The target is an HTH arsR-type domain-containing protein from Devosiaceae: MSTALIDHGQLTDIAEIFRLLGDPGRLRIMLCCLEEAKPVGRIAEELSLPQPSVSRHLRLLRGSRLMARERKGKQVFYRVAEDNVRSILLNAVAHLADGPRP

The starting nanobody, numbered sequentially along its chain, is: QVQLVESGGGLVQAGGSLRLSCAASGIDFIAYVMAWYRQDPGKQRALVARIGSRGNTNYDDSVKGRFTISRDNAKNTVHLQMNSLKPEDTAVYYCNALMTVLSREYWGQGTQVTVSS

Here is the predicted structure of the unmutated complex.
């Protein structure tokens, strides 16, 4: 059975996750897909961003395992990778959902 | 598929009460500020009451003390308890959900409230 202590490699991996989440552009892409997996074209359209920019962010987020892609027929869809990542994002947004709106 | 479904509207005499309900599906409910708006014929929709994910509320001055907004995050519902109704409260009432960080907004189809003299 593995020891329960967190090693320094795990701390580095945790820090990298928060660094990646600390970019508003990447957050918008992840939040856009929070409730539904979407192809890159829909993400770019909904966020009014150039598709190459969205694709670059998606490659980074997929490489870090924050997002995953699924093939459905001839299209590729992107989703938030795991329930734990989804929970981090959801709790952060819920904290802000108490702000006043004029 | 996102749906906001209102219920509880109808005809009521002045001084009476109604309770509106809105059932939300297809959204992560706690990420949304929920609200009730109302619309008179020929006018723009106006905010009636708003409730955040953690329960803090905001009301239009014309309904303070008479209307109470509430939400049940476990059931994905928001309610508007309307007491001491006046003919001026006659309107179509709409459920609204807003995720401010993405400016993502959804509307219900509305429920008619008619308050007779």
């Amino acid at each position: 059975m593995s020891t329960a202590l967190i090693d320094h490699g795990q701390l580095t991996d945790i820090a990298e996750i928060f660094r990646l989440l600390g970019d508003p552009g990447r957050l918008r892409i992840m939040l856009c897909c929070l409730e539904e997996a979407k192809p890159v074209g829909r993400i770019a359209e909904e966020l009014s961003l150039p598709q190459p920019s969205v694709s670059r962010h998606l490659r980074l987020l997929r490489g870090s395992r924050l997002m995953a892609r699924e093939r459905k027929g001839k299209q590729v869809f992107y989703r938030v990778a795991e329930d734990n990542v989804r929970s981090i994002l959801l709790n952060a947004v819920a904290h802000l959902a108490d702000g006043p709106r004029p | 598929q996102v749906q906001l479904v209102e219920s509880g509207g109808g005809l009521v005499q002045a001084g009476g009460s109604l309770r509106l309900s809105c059932a939300a599906s297809g959204i992560d409910f706690i990420a949304y500020v929920m609200a009730w708006y109302r619309q008179d014929p020929g006018k723009q929709r106006a905010l009636v009451a708003r409730i955040g994910s953690r329960g803090n509320t905001n009301y239009d001055d014309s309904v303070k003390g008479r209307f109470t907004i509430s939400r049940d995050n476990a059931k994905n519902t928001v309610h508007l308890q309307m007491n001491s109704l006046k003919p001026e409260d006659t309107a179509v009432y709409y459920c609204n959900a807003l995720m401010t960080v993405l400016s993502r907004e959804y509307w219900g189809q509305g429920t008619q409230v008619t308050v007779s003299s």

All structures here, and all verdicts on whether a change helps or harms binding, are computed rather than measured.

The first variant makes the replacements L98Y and V101M in the binder's CDR3. L98 has no consistent target contact, while V101 rests against the target's V93. The pair is predicted to be strongly deleterious, so the starting design remains the reference, the best so far. The variant cannot be placed reliably on the target, leaving crowding by the larger side chains only a guess.

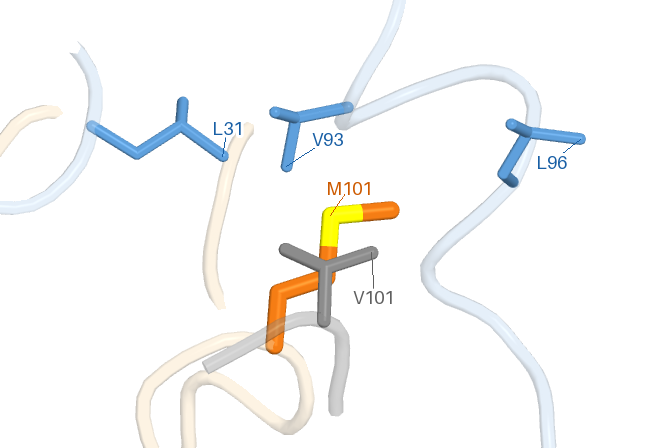
V101M beside target L31, V93 and L96, with the old side chain gray, the new one orange and target residues blue. Throughout, dashed lines are the polar contacts of just the one model drawn; a bond that most other predictions lack is treated as absent in the text.

Next come G26E, G52R and R54I. G26 grazes target E35, and G52 grazes target A97 and D98. R54 forms a salt bridge with target D98 and hydrogen bonds to it and H95. This variant is a poorer predicted binder, with no dependable pose. Isoleucine cannot pair with a carboxylate, which may contribute.

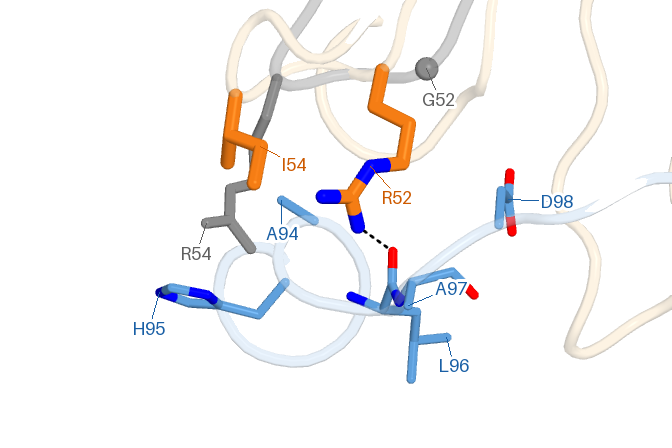
R54I and G52R near target H95, A97 and D98.

V33L and S53Y alter a CDR1 valine lying against target A97 and a CDR2 serine with a backbone hydrogen bond to target D98. The combination is predicted to be deleterious. Its contacts are uncertain, though both replacements add bulk where room may be limited.

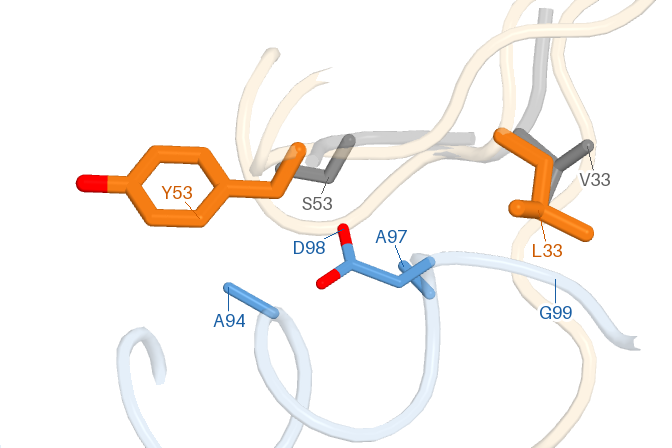
S53Y and V33L near target A94, A97 and D98.

Another variant combines V33M, M99A and R104F. V33 meets target A97, M99 meets target V93, and R104 forms salt bridges with target E35 and E46. The result is a far poorer predicted binder that finds no clear placement. Losing both nonpolar surface and charge pairing could explain this.

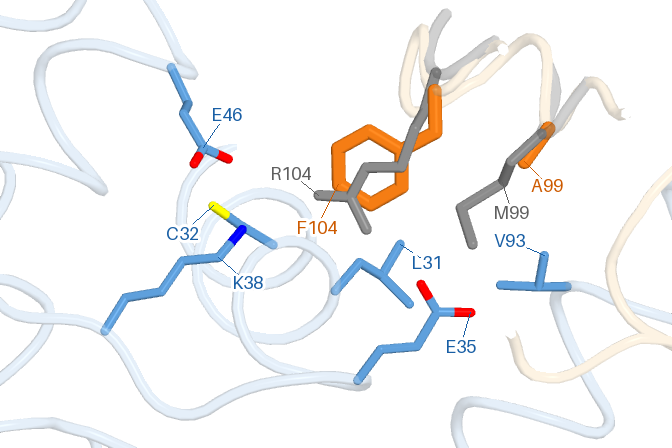
R104F and M99A, overlaid on the reference pose, near target E35, E46 and V93.

T100S and V101S shorten neighbouring CDR3 residues, of which only V101 steadily touches the target, at V93. They are predicted to be strongly deleterious. No trustworthy pose emerges, but serine is plausibly too small and polar to stand in for valine against a hydrophobic surface.

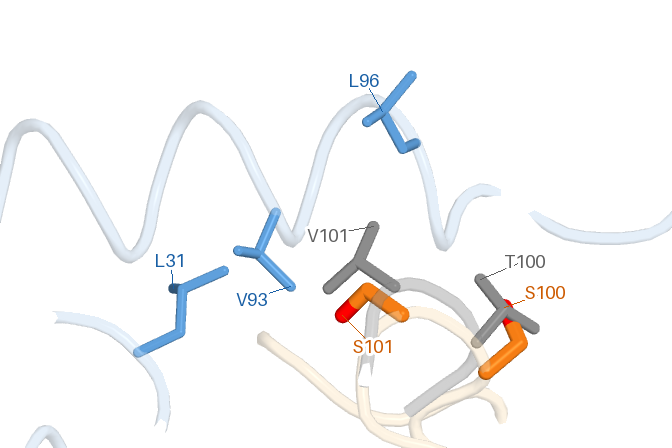
V101S and T100S near target L31, V93 and L96.

A31Q changes the binder's alanine against target V93, and E105Y changes a residue without a lasting contact. Predicted binding falls sharply. With the geometry unresolved, the contacts cannot say which replacement is responsible.

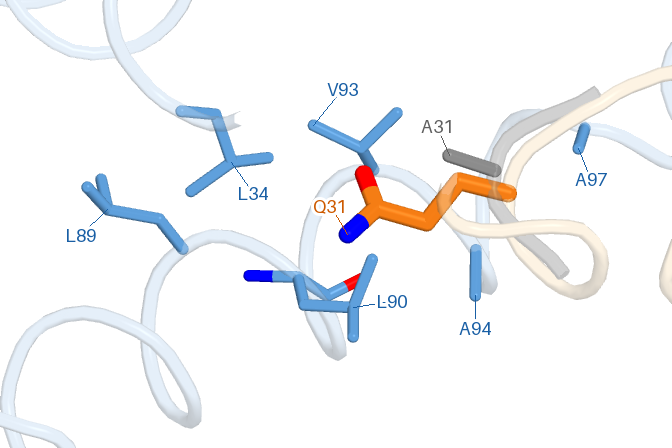
A31Q, overlaid on the reference pose, near target L90, V93 and A94.

R50N, at a CDR2 position with no regular target partner, accompanies V101E, at the contact with target V93. This is a much poorer predicted binder, again of uncertain placement. Pressing a charge against nonpolar residues costs favorable interactions with water, a possible cause here.

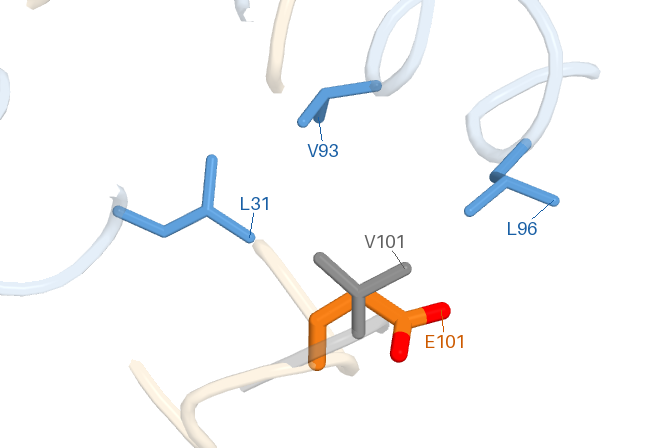
V101E near target L31, V93 and L96.

I27L and R50W replace the isoleucine against target E35 and that same unengaged arginine. The pair is predicted to be neutral and is not carried forward. W50 reaches target D98, G99 and P100, but L27 only brushes E35, and the binder's S53 and R54 lose their backbone hydrogen bonds to D98. Gains and losses appear to cancel.

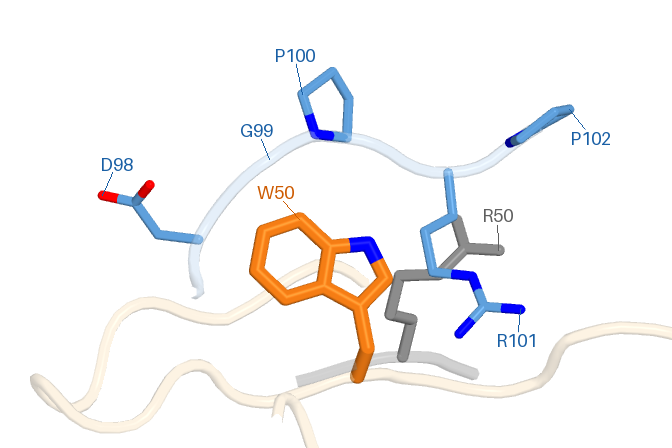
R50W near target D98, G99 and P100.

D28R and I30V both fall in CDR1. D28 forms a salt bridge with target R86, touches L90, and makes a backbone hydrogen bond to the like-charged E35. I30 lies against target L90 and A94. The variant is predicted to be deleterious and has no reliable pose. An arginine at 28 might be repelled by target R86, and valine offers less surface.

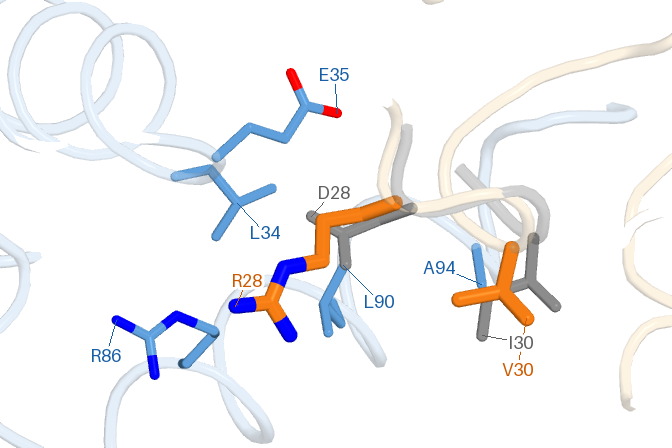
D28R and I30V near target E35, R86, L90 and A94.

I30W enlarges the residue facing target L90 and A94, while N96Q alters a CDR3 position with no stable contact. Together they give a far poorer predicted binder. The complex is poorly defined, but tryptophan may be too large to sit against this helix.

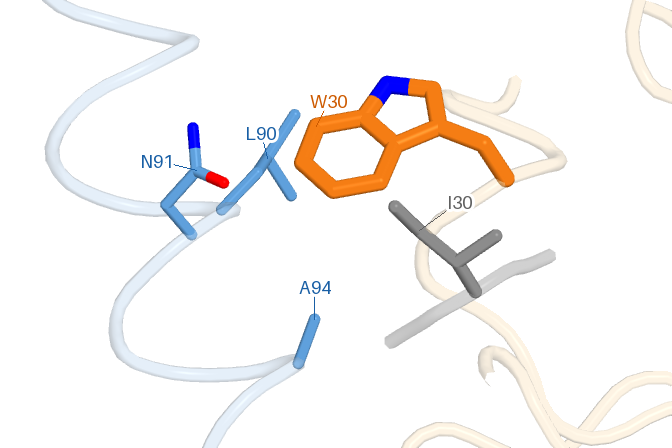
I30W near target L90, N91 and A94.

The next variant carries D28A, S53P and N56P. D28 sits between target E35 and R86, while S53 and N56 both hydrogen bond to target D98. The set is predicted to be beneficial and becomes the reference. A28 keeps the backbone bond to E35, shedding the charge repulsion along with the salt bridge. P53 lies against target A94, A97 and D98, and P56 against D98. The binder's R54 switches its hydrogen bond from target H95 to N91, while I30 loses target A94 and A31 loses target V93. Proline restricts the backbone and may hold CDR2 in a suitable shape, although no single replacement can be credited.

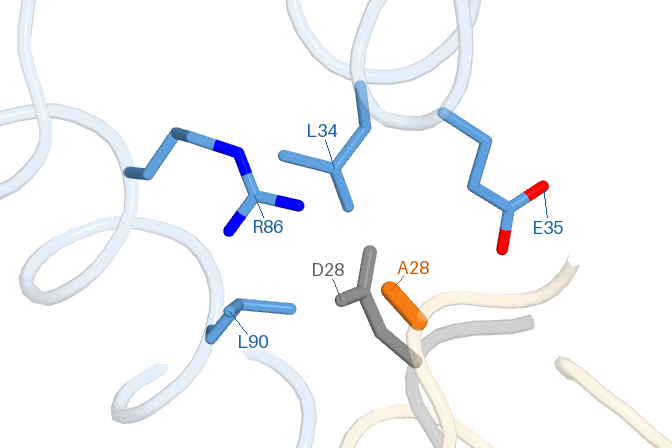
D28A near target L34, E35, R86 and L90.

G26S and M99F change residues that only skim the target in this reference, G26 at E35 and M99 at L34, E35 and V93. The variant is a better predicted binder, and both replacements are kept. F99 nestles against target L31, L34 and V93, a nonpolar patch suited to an aromatic ring. S26 hydrogen bonds to target E35, which gains contacts with the binder's V2 and I27 while losing its hold on A28 and its packing with Y32. Either site could supply the benefit.

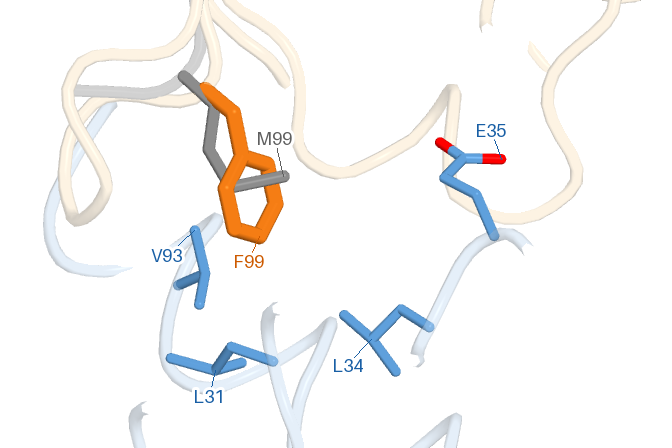
M99F near target L31, L34, E35 and V93.

F99L and R104S replace that ring and an arginine that now pairs with target E46, close to the positive K38. This is predicted to be deleterious. L99 retains just a glancing contact with target V93, and S104 has no steady partner. New contacts from the binder's A28 and Y32 apparently cannot repay the lost packing and salt bridge.

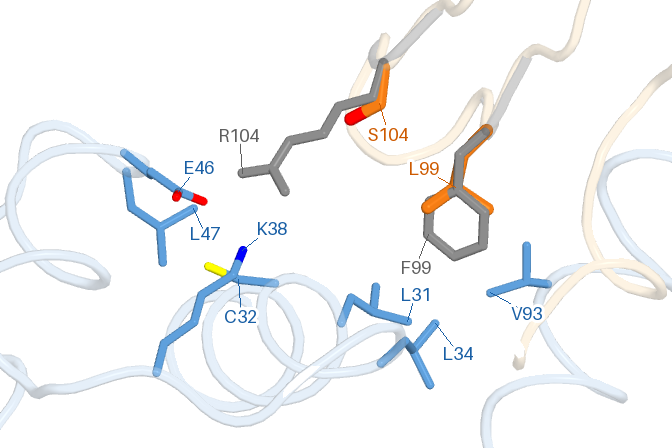
F99L and R104S near target L31, L34, E46 and V93.

I30L and V101P act where I30 touches target L90 and V101 touches target V93. The pair is predicted to be beneficial, giving a new reference. L30 meets target A94 instead, and P101 spans target L31 and V93. The binder's A28 gains target L34, while A31 loses target L90. Unlike the methionine, serine and glutamate tried at 101, proline is both compact and nonpolar, which may suit this spot, though L30 could share the credit.

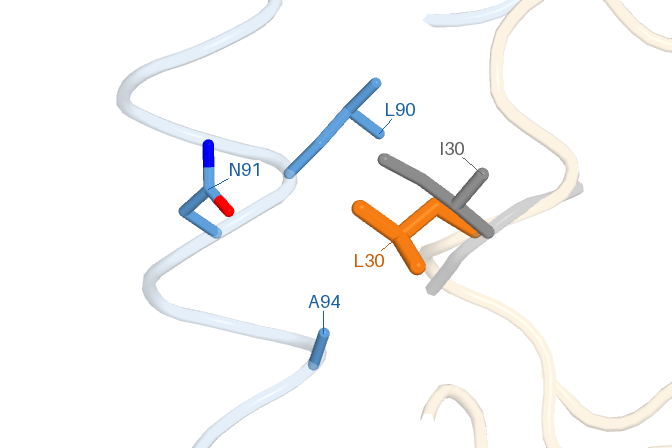
I30L near target L90, N91 and A94.

R54K, G55A and R104L follow. R54 hydrogen bonds to target N91 and D98, G55 brushes D98, and R104 pairs with target E46. The result is a poorer predicted binder. K54 keeps the D98 contacts but not N91, A55 adds nothing evident, L104 disengages, and the binder's L30 loses target A94. The missing polar interactions of the arginines are a likely cause.

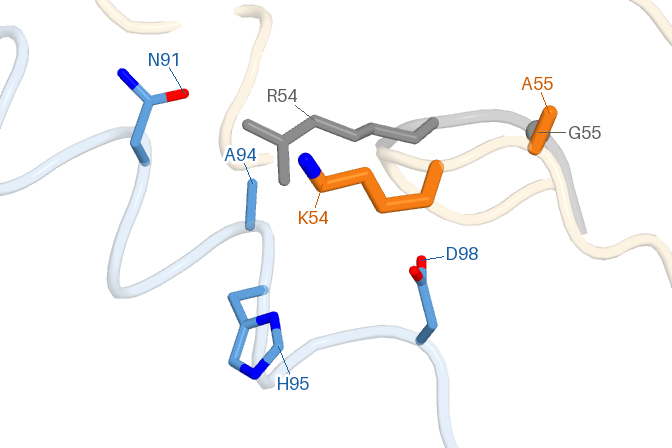
R54K and G55A near target N91, H95 and D98.

A28T and P56G replace an alanine against target L34 and a proline against target D98. They are predicted to be deleterious. T28 adds hydrogen bonds to target E35 and contact with L90, but G56 hardly reaches D98. The binder's L30, Y32 and F99 also lose interactions with target A94, E35 and L34, respectively. A local gain seems outweighed by losses elsewhere, perhaps including a more flexible CDR2.

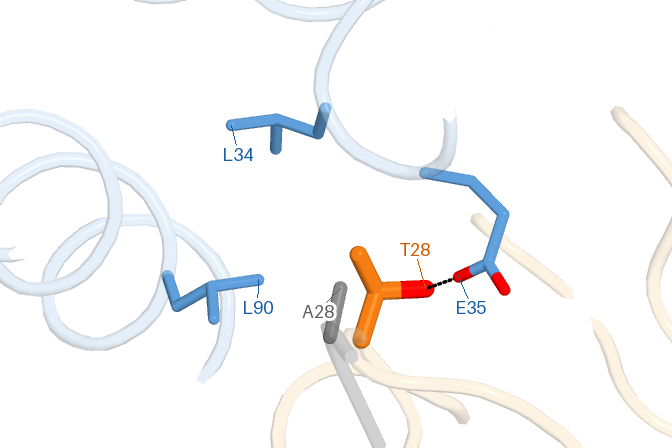
A28T near target L34, E35 and L90.

In the variant with V33M and P101T, the old valine grazes target A97 and the old proline covers target L31 and V93. Predicted binding weakens. M33 settles against A97, but T101 holds only L31. CDR1 gains contacts with target E35 and L90 while losing others with R86 and V93. The drop fits a preference for a compact, nonpolar residue at 101, without isolating it.

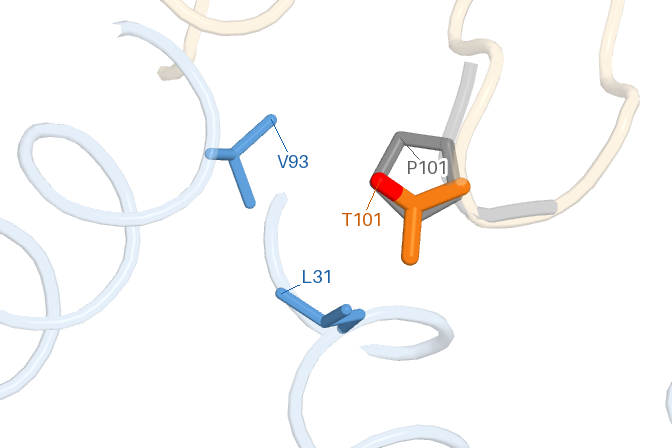
P101T near target L31 and V93.

S26Q and L30G change the serine bonded to target E35 and the leucine against target A94. This variant is a poorer predicted binder. Each new residue makes only faint contact with its partner, and the binder's V2 and I27 lose interactions as A28 gains some. Glutamine may be too long to reproduce serine's bond, and glycine has no side chain to bury.

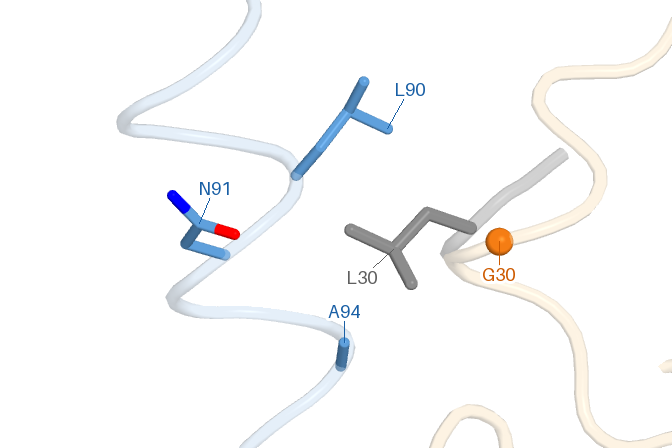
L30G near target L90, N91 and A94.

The best design carries G26S, D28A, I30L, S53P, N56P, M99F and V101P, and is a far better predicted binder than the start, with a confidently modelled interface: QVQLVESGGGLVQAGGSLRLSCAASSIAFLAYVMAWYRQDPGKQRALVARIGPRGPTNYDDSVKGRFTISRDNAKNTVHLQMNSLKPEDTAVYYCNALFTPLSREYWGQGTQVTVSS

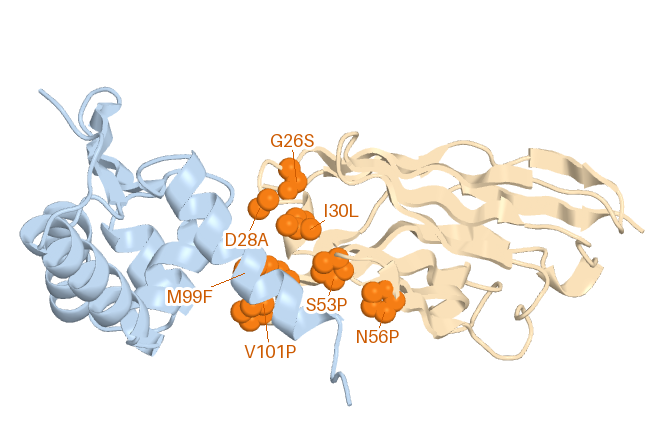
The final complex, with the target pale blue, the binder pale orange and side chains that differ from the start as orange spheres.

The predictions favor a binder that covers the target's nonpolar patch at L31, L34 and V93 with CDR3, using an aromatic F99 and a compact P101, while L102 extends to target R28 and C32. In CDR1 they favor small residues at 28 and 31, a medium aliphatic side chain at 30, and hydrogen bonds to target E35 from S26, Y32 and the backbone at 27. In CDR2, prolines at 53 and 56 fit around target D98. Arginines supply further polar links, R54 to target N91 and D98, and R104 to target E46.

The predictions disfavor polar or long side chains at 101, a smaller residue at 99, tryptophan or glycine at 30, and loss of either arginine. Because the replacements always come in groups, these preferences are inferences, and a new contact appears worthwhile only when it outweighs what the rest of the interface gives up.